# Mutating a minibinder against a DUF4376 domain-containing protein

The target was a DUF4376 domain-containing protein.

Target sequence: MKKKLMDMYKSGVVEASGLFKAAVRGWITIADVAEILGDENATETVRTAKLAEISRMCNVTIESGVDVQIGDRIDHFNLSNNDQNNIDSLFKVVELGGTEYIYQADGGKCSVYSAEEITSIYVTAQRHITKNTAYHNALKQYVNSLSDVDEISAVKYGDELPAPYKEELLTKLAVAEEQMQVILNRIGVYKES

Starting binder sequence: SPKFTAEEVEENFIAGIQEVGINKPTLSLSEFRKILAIMKRDMPGMTDDDAKRLDKVISKLHKEKGPEVAVKDVQAAVIDFFMQ

The predicted pose of the binder on its target:
């Protein structure tokens, strides 16, 4: 693939934007794009593209959603922006003292959920979003610390962070969890985790 | 009448596999859901309802076959969903 795209670029059949689109598709690496372009500032080109990649993968990972234990079954909730808004709205009704809610888990089946179950859905979704946004920010800091084109290009969303980035992430997640517990204790609906 | 050709569906599914970085002949349901989010992003006309219905189909496939399902079987089920 790389050789074909290089020949196409040199012949003018493909422009730089096409090379980056191929890299987003995973057909070539971001380092391959920099090599084909002959870019004198290859490190910053690769860094910019990698930061965009990890941002896209963060969004994909959040939107792919969460599994929540509902009695004896596991229901799945994708987390598009609309799904997040719907779950937030249901949780506000729980905060106001509602007791039962109709909501549609992924798979097209409407179910009646208790306030406790809606709280569990909300908490699980918020932990997933917080974990991924905090991880994403830490991974960006790590990518910005690298100077080697091949090292930057090789970073993938989901990689284990090296210290000190891992330690900073874990500290931030612990603070976020403390805040979640304060909120849950205040409303008195859900205390166990 | 299908919103997408079989070729469009296959191309976007394969692109999703490549973007997620799947390097094995099987998929977990979690990996499929990342591919599904990519397909929804990249396929104009694919609605939230389409994505939810497809999720149900592939979830059932994993229930029947196990936590890891052959990529070819998932691909066939995805194409069949859109060709109906």
């Amino acid at each position: 693939m790389k050789k074909k795209l290089m020949d196409m670029y040199k012949s003018g059949v493909v422009e730089a934007s096409g090379l980056f689109k191929a890299a987003v598709r995973g057909w070539i690496t971001i380092a391959d794009v920099a090599e084909i372009l002959g870019d004198e500032n290859a490190t910053e080109t690769v860094r910019t593209a990698k930061l965009a990649e990890i941002s896209r993968m963060c969004n994909v990972t959040i939107e792919s959603g969460v599994d929540v234990q509902i009695g004896d079954r596991i229901d799945h909730f994708n987390l598009s922006n609309n799904d997040q808004n719907n779950i937030d709205s249901l949780f506000k009704v729980v905060e106001l003292g509602g007791t039962e809610y109709i909501y549609q888990a992924d798979g097209g089946k409407c179910s009646v959920y208790s306030a406790e179950e809606i709280t569990s859905i909300y908490v699980t979704a918020q932990r997933h979003i917080t974990k991924n946004t905090a991880y994403h920010n830490a991974l960006k800091q790590y990518v910005n610390s690298l100077s080697d084109v091949d090292e930057i290009s090789a970073v993938k969303y989901g990689d284990e962070l090296p210290a000190p980035y891992k330690e900073e992430l874990l500290t931030k997640l612990a603070v976020a969890e403390e805040q979640m517990q304060v909120i849950l204790n205040r409303i008195g609906v859900y205390k166990e985790s | 009448s299908p919103k997408f050709t079989a070729e469009e569906v296959e191309e976007n599914f394969i692109a999703g596999i490549q973007e997620v970085g799947i390097n094995k002949p099987t998929l977990s349901l979690s990996e499929f859901r990342k591919i599904l989010a990519i397909m929804k992003r990249d396929m104009p006309g694919m609605t939230d309802d389409d994505a939810k219905r497809l999720d149900k189909v592939i979830s059932k496939l994993h229930k029947e076959k196990g936590p890891e399902v052959a990529v070819k079987d998932v691909q066939a089920a995805v194409i069949d969903f859109f060709m109906q």

All structures and binding outcomes described here were computed, not measured.

1. R33K, in the binder's second helix, was predicted to impair binding. Arg33 had rested against target Ser64 and His76, with a hydrogen bond to His76 and a salt bridge to target Asp67. With lysine, the binder could not be placed reliably. Lysine keeps the positive charge, so arginine's reach and flat, hydrogen-bonding guanidinium group probably mattered. The starting sequence remained the working design.

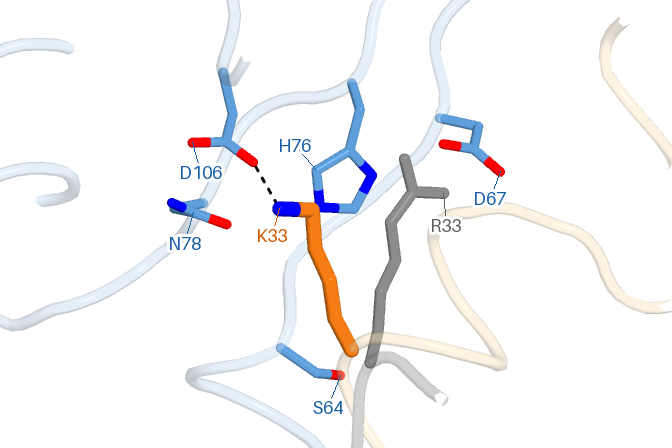
R33K beside target Ser64, Asp67 and His76, with the old side chain in gray, the new one in orange and target residues in blue. Here and below, any dashes link polar atoms that lie close in one sampled model; some don't hold up in repeat predictions, and the text doesn't count them.

2. Q18S and R33S together also impaired predicted binding and were dropped. Binder Gln18 had hydrogen-bonded to target Trp27, while Arg33 engaged target Ser64, Asp67 and His76. The candidate gave no convincing complex. Serine may be too short at either site, but the pair did not reveal each mutation's share of the loss.

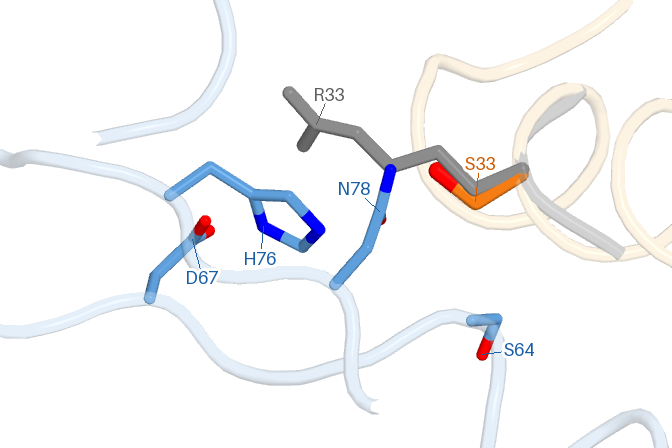
R33S laid onto the earlier pose, near target Ser64, Asp67 and His76.

3. With R33V, modelled binding was impaired, and the working design kept Arg33. No dependable binding arrangement emerged. Short, nonpolar valine can offer neither a salt bridge to target Asp67 nor a side-chain hydrogen bond to target His76, and its branching close to the backbone suits helices relatively poorly.

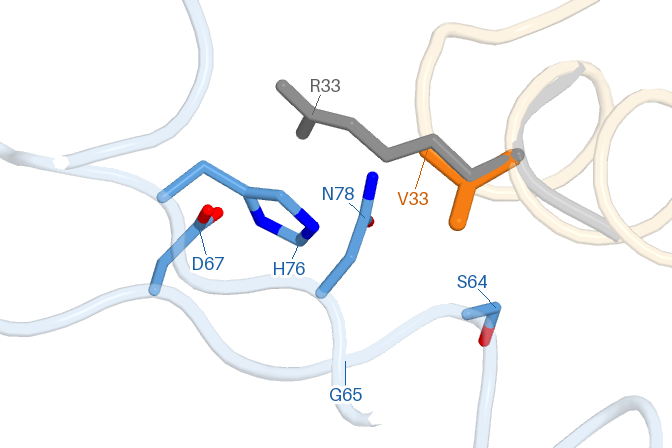
R33V overlaid on the earlier pose, with target Ser64, Asp67 and His76.

4. E19F, in the first helix, was predicted to improve binding. Glu19 had only grazed target Val24, Arg25, Arg56 and Met57, whereas Phe19 packed against target Gly26, Glu53, Arg56 and Met57. The ring probably suited the methionine and the carbon stems of the charged residues. Elsewhere, binder Arg41 gained contact with target Asn59 and a salt bridge to Glu63, and binder Asp42 paired with target Arg56. In exchange, binder Arg33 lost its polar bonds to target Asp67 and His76, and binder Lys34 lost contact with target Thr61. This candidate became the working design.

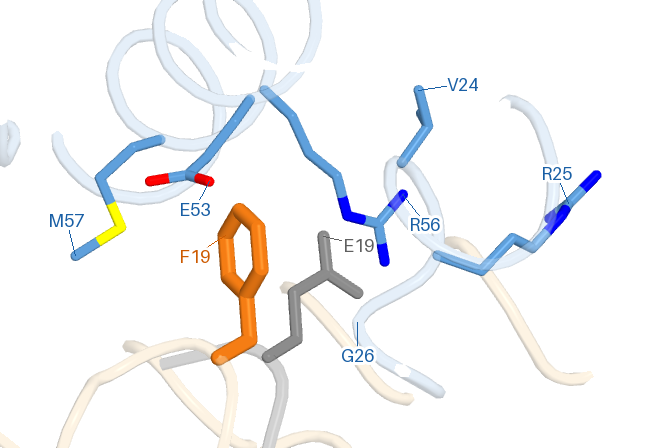
E19F among target Gly26, Glu53, Arg56 and Met57.

5. K34L, in the second helix, was predicted to impair binding severely and was discarded. Lys34 had leaned on target Val60, which might seem a natural partner for leucine, yet the candidate found no credible position on the target. Lysine may fit because it combines a flexible carbon chain for packing with a charged tip that tolerates water.

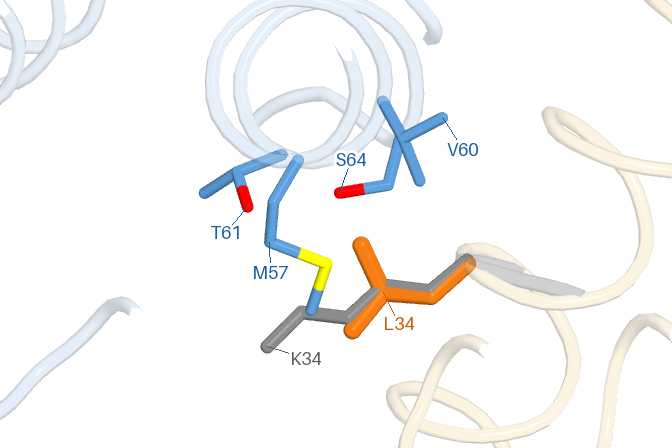
K34L laid onto the earlier pose, near target Val60 and Thr61.

6. D55L, in the third helix, greatly impaired computed binding and was not kept. Asp55 had made only glancing contact with target Asn78, Asp106 and Gly107, and the leucine version could not be positioned with confidence. No strong lost contact explained this, though a greasy side chain may be unwelcome beside such a polar patch.

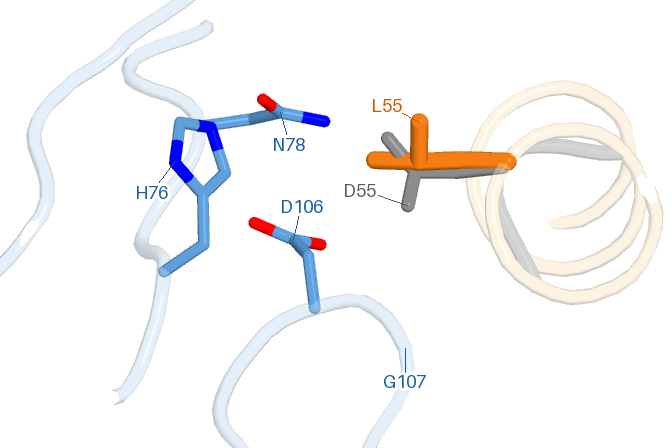
D55L overlaid on the earlier pose, near target Asn78, Asp106 and Gly107.

7. K34I was expected to impair binding sharply, so Lys34 stayed. Its packing against target Val60 gave way to an uncertain complex. Isoleucine, like leucine, is branched, uncharged and shorter than lysine, and moving the branch point did nothing to rescue the prediction.

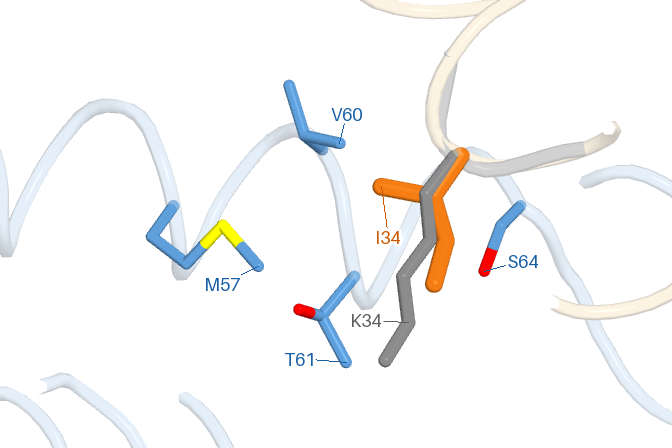
K34I placed on the earlier pose, with target Met57, Val60 and Thr61.

8. For K34Y, the prediction was again of badly impaired binding, and the mutation was rejected. No trustworthy arrangement showed whether tyrosine could take over lysine's contact with target Val60. An aromatic ring had now fared as poorly as the aliphatic replacements, suggesting a need for lysine's charge or slender flexibility.

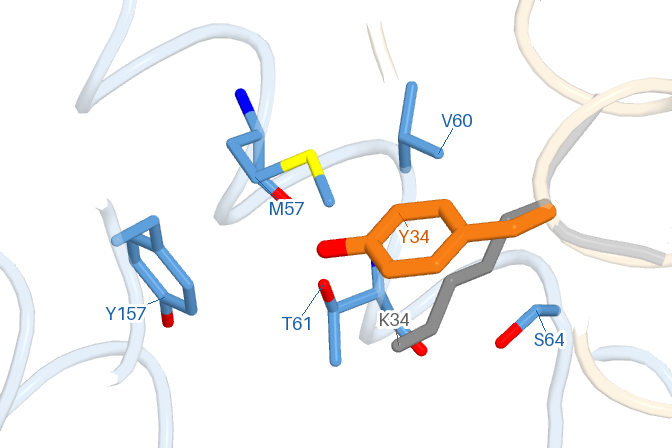
K34Y laid onto the earlier pose, near target Val60, Thr61 and Tyr157.

9. A15E, in the first helix, was predicted to impair binding greatly and was set aside. Ala15 had only brushed target Trp27, and with glutamate the binder's placement became unreliable. The mutation added bulk and charge at the edge of the interface, but alanine's faint contact did not explain so large a loss.

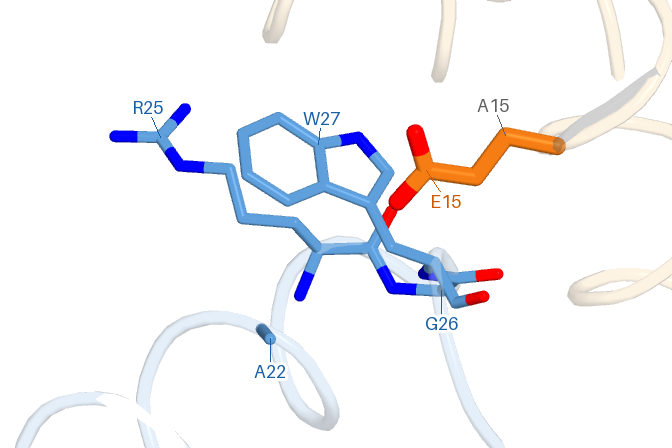
A15E overlaid on the earlier pose, near target Arg25, Gly26 and Trp27.

10. F19S strongly impaired modelled binding, and Phe19 was retained. The mutation removed the ring that lay against target Gly26, Glu53, Arg56 and Met57, leaving no well-defined complex. Since phenylalanine outperformed both glutamate and serine, a broad nonpolar surface seemed to be what this site favored.

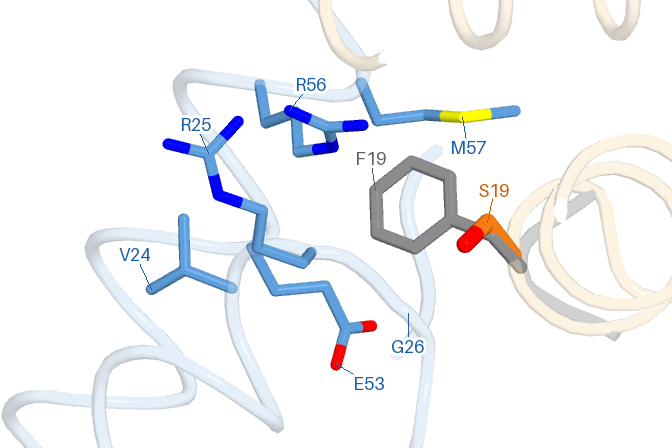
F19S placed on the earlier pose, among target Gly26, Glu53, Arg56 and Met57.

11. A37M and D42L, both in the second helix, were together predicted to impair binding severely, and neither was kept. Binder Ala37 had sat against target Val60, and binder Asp42 had formed salt bridges with target Arg25 and Arg56. The candidate lacked a convincing bound position. Methionine may have crowded a close fit, and leucine cannot pair with arginine's charge, but the two effects were not separated.

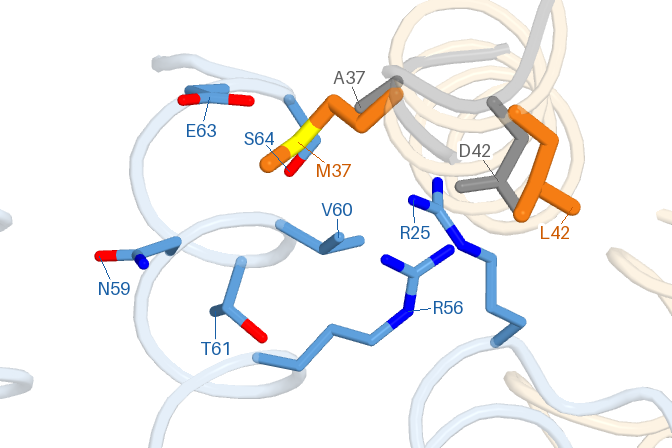
A37M and D42L laid onto the earlier pose, with target Arg25, Arg56 and Val60.

12. D55N improved predicted binding. Where Asp55 had hardly met the target, Asn55 hydrogen-bonded to target Asn78. Asparagine is about the size of aspartate but is neutral and can donate hydrogen bonds, which plausibly suited a polar patch containing the target's acidic Asp106. Binder Arg33 also regained its hydrogen bond to target His76. Less favorably, binder Arg41 left target Asn59 and approached the like-charged Arg56, binder Asp48 neared target Asp83, and binder Lys52 lost a salt bridge to target Asp106. D55N joined E19F in the working design.

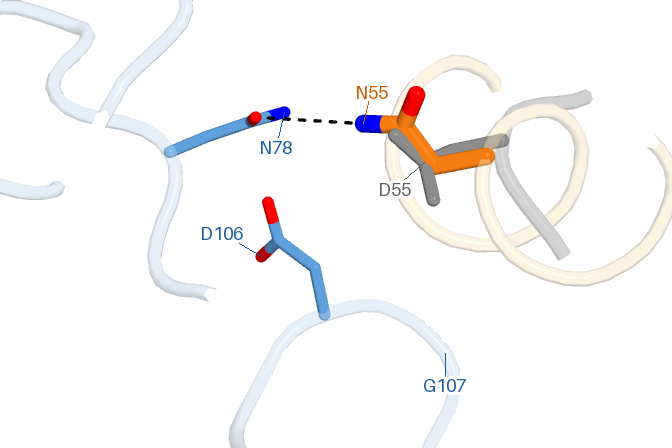
D55N beside target Asn78, Asp106 and Gly107.

13. R33K, made in the updated working design, was predicted to impair binding heavily and was dropped. Arg33 had packed against target Ser64 and His76 and hydrogen-bonded to the histidine, while the lysine version yielded no reliable complex. Arginine was preferred even without a salt bridge to target Asp67, which again pointed to its shape and hydrogen bonding.

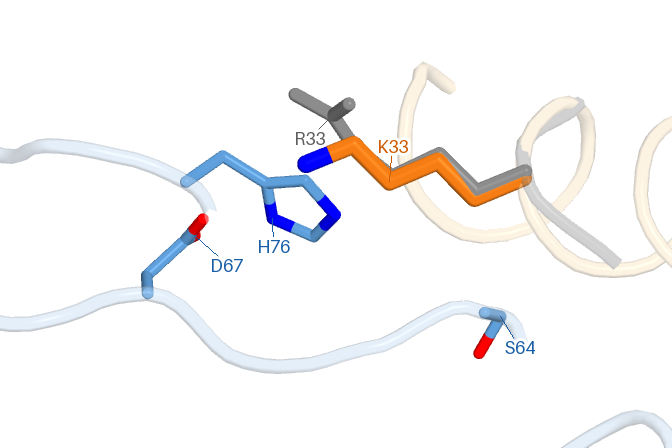
R33K overlaid on the earlier pose, beside target Ser64, Asp67 and His76.

14. With A15D, computed binding was greatly impaired, so Ala15 remained. Alanine had lightly touched target Arg25 and Trp27. Although that arginine offered a possible partner for aspartate, the candidate had no dependable placement. Aspartate's low tendency to form helices may have contributed, but the contacts gave no clear answer.

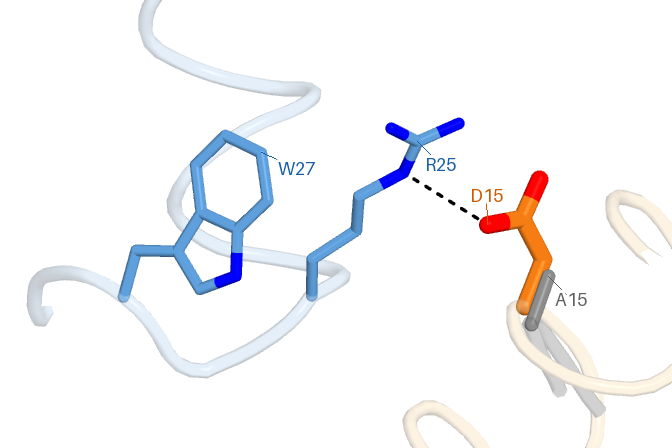
A15D near target Arg25 and Trp27.

15. R41Q and M46F together were predicted to improve binding. Binder Arg41 had formed a salt bridge with target Glu63 but sat close to the positive target Arg56. Gln41 instead hydrogen-bonded to target Asn59 and Glu63, plausibly keeping a polar link without the repulsion. In a binder loop, neither Met46 nor Phe46 made lasting contact with the target, though an effect on the binder's own fold was possible, so neither mutation could be credited alone. Target Glu63 also gained packing from binder Ala37 and a salt bridge from binder Lys40, while binder Asp48 traded one acidic neighbor, target Asp83, for Glu63. Both mutations were carried forward.

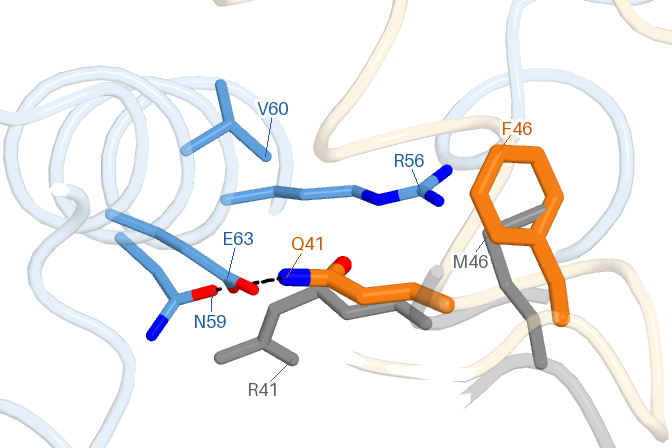
R41Q and M46F, shown with target Arg56, Asn59, Val60 and Glu63.

16. D42N combined with N55D impaired predicted binding, leaving the working design unchanged. Binder Asp42's salt bridge to target Arg56 became a hydrogen bond, and Asn42 added hydrogen bonds with target Arg25. Binder Asn55 had been hydrogen-bonded to target Asn78 and Asp106, but Asp55 only skimmed them. Also lost were binder Arg33's salt bridge to target Asp67, which the working design had recovered, binder Lys52's packing against target Asp106, and binder Lys56's hydrogen bond to the backbone of target Gly107. Candidate 12 suggested that N55D contributed to the decline, while the effect of D42N alone remained unknown.

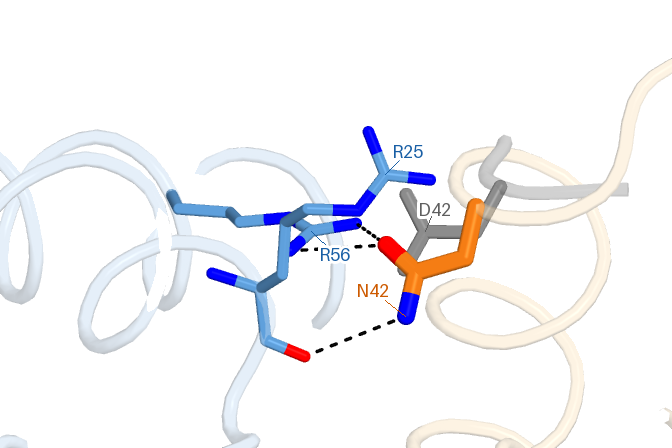
D42N beside target Arg25 and Arg56.

17. A15E, made in the current working design, left predicted binding about the same and was not adopted. Ala15 had scarcely reached target Arg25, whereas Glu15 formed a salt bridge with it. Such pairs can yield little, because both charges already interact well with water. The contrast with candidate 9 suggested that tolerance of this mutation depended on the rest of the binder.

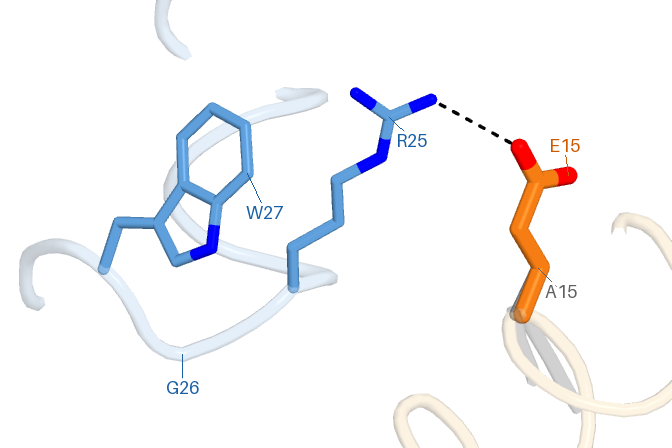
A15E beside target Arg25, Gly26 and Trp27.

18. N23D, in a binder loop, made no appreciable difference to modelled binding and was not kept. Asn23 had made marginal contact with target Lys156, and Asp23 held no consistent contact at all. A nearby opposite charge was not enough to produce a salt bridge.

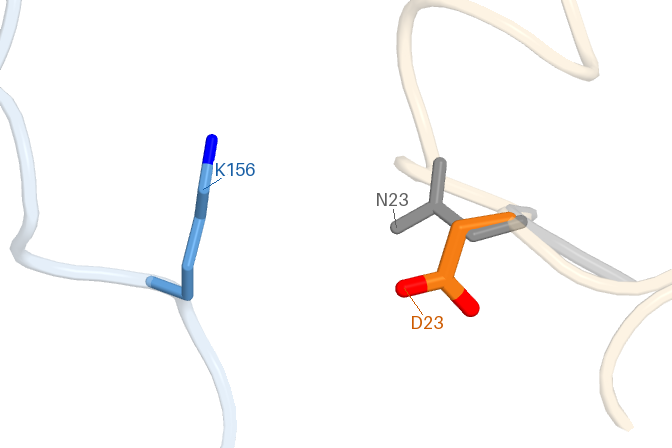
N23D with target Lys156.

The best design overall was candidate 15, carrying E19F, R41Q, M46F and D55N. It was predicted to bind far better than the starting design, and its interface was modelled with confidence.

Final binder sequence: SPKFTAEEVEENFIAGIQFVGINKPTLSLSEFRKILAIMKQDMPGFTDDDAKRLNKVISKLHKEKGPEVAVKDVQAAVIDFFMQ

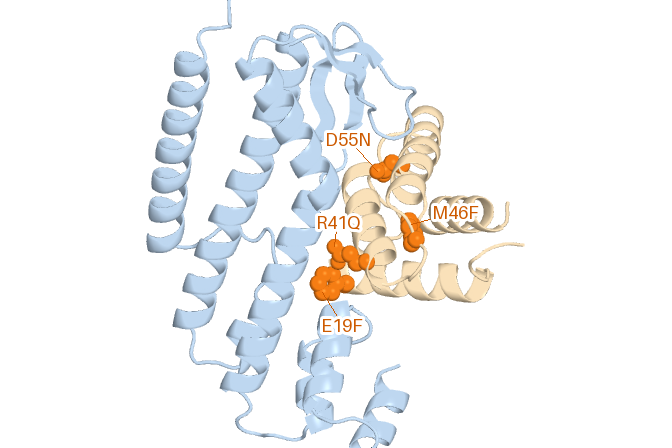
The final complex, with the target in pale blue, the binder in pale orange and side chains that differ from the start as orange spheres.

For this target, the predictions favored a large nonpolar ring at binder position 19, where phenylalanine finally lay against target Val24, Glu53, Arg56 and Met57. On the binder's second helix, they favored Arg33 against target Ser64, Asp67 and His76, with flexible Lys34, small Ala37 and nonpolar Ile38 gathered around target Val60. Polar partners completed that helix's face: binder Lys40 for target Glu63, neutral Gln41 for target Asn59 and Glu63, and acidic Asp42 for target Arg56. Gln41 was only ever tested alongside Phe46.

On the binder's third helix, the predictions favored a neutral amide at position 55, hydrogen-bonded to target Asn78 and Asp106. Binder Lys52 paired with target Asp83, and both it and binder Lys56 engaged the backbone of target Gly107, although neither lysine was varied.

The predictions argued against replacing binder Arg33, even with lysine, putting branched or aromatic hydrophobic residues at position 34, shrinking Phe19 to serine, or placing leucine or aspartate at position 55. Both candidates that removed Asp42 fared worse, though each carried another mutation. Acidic residues at the binder's peripheral positions 15 and 23 brought no predicted gain, and at position 15 they could be very costly.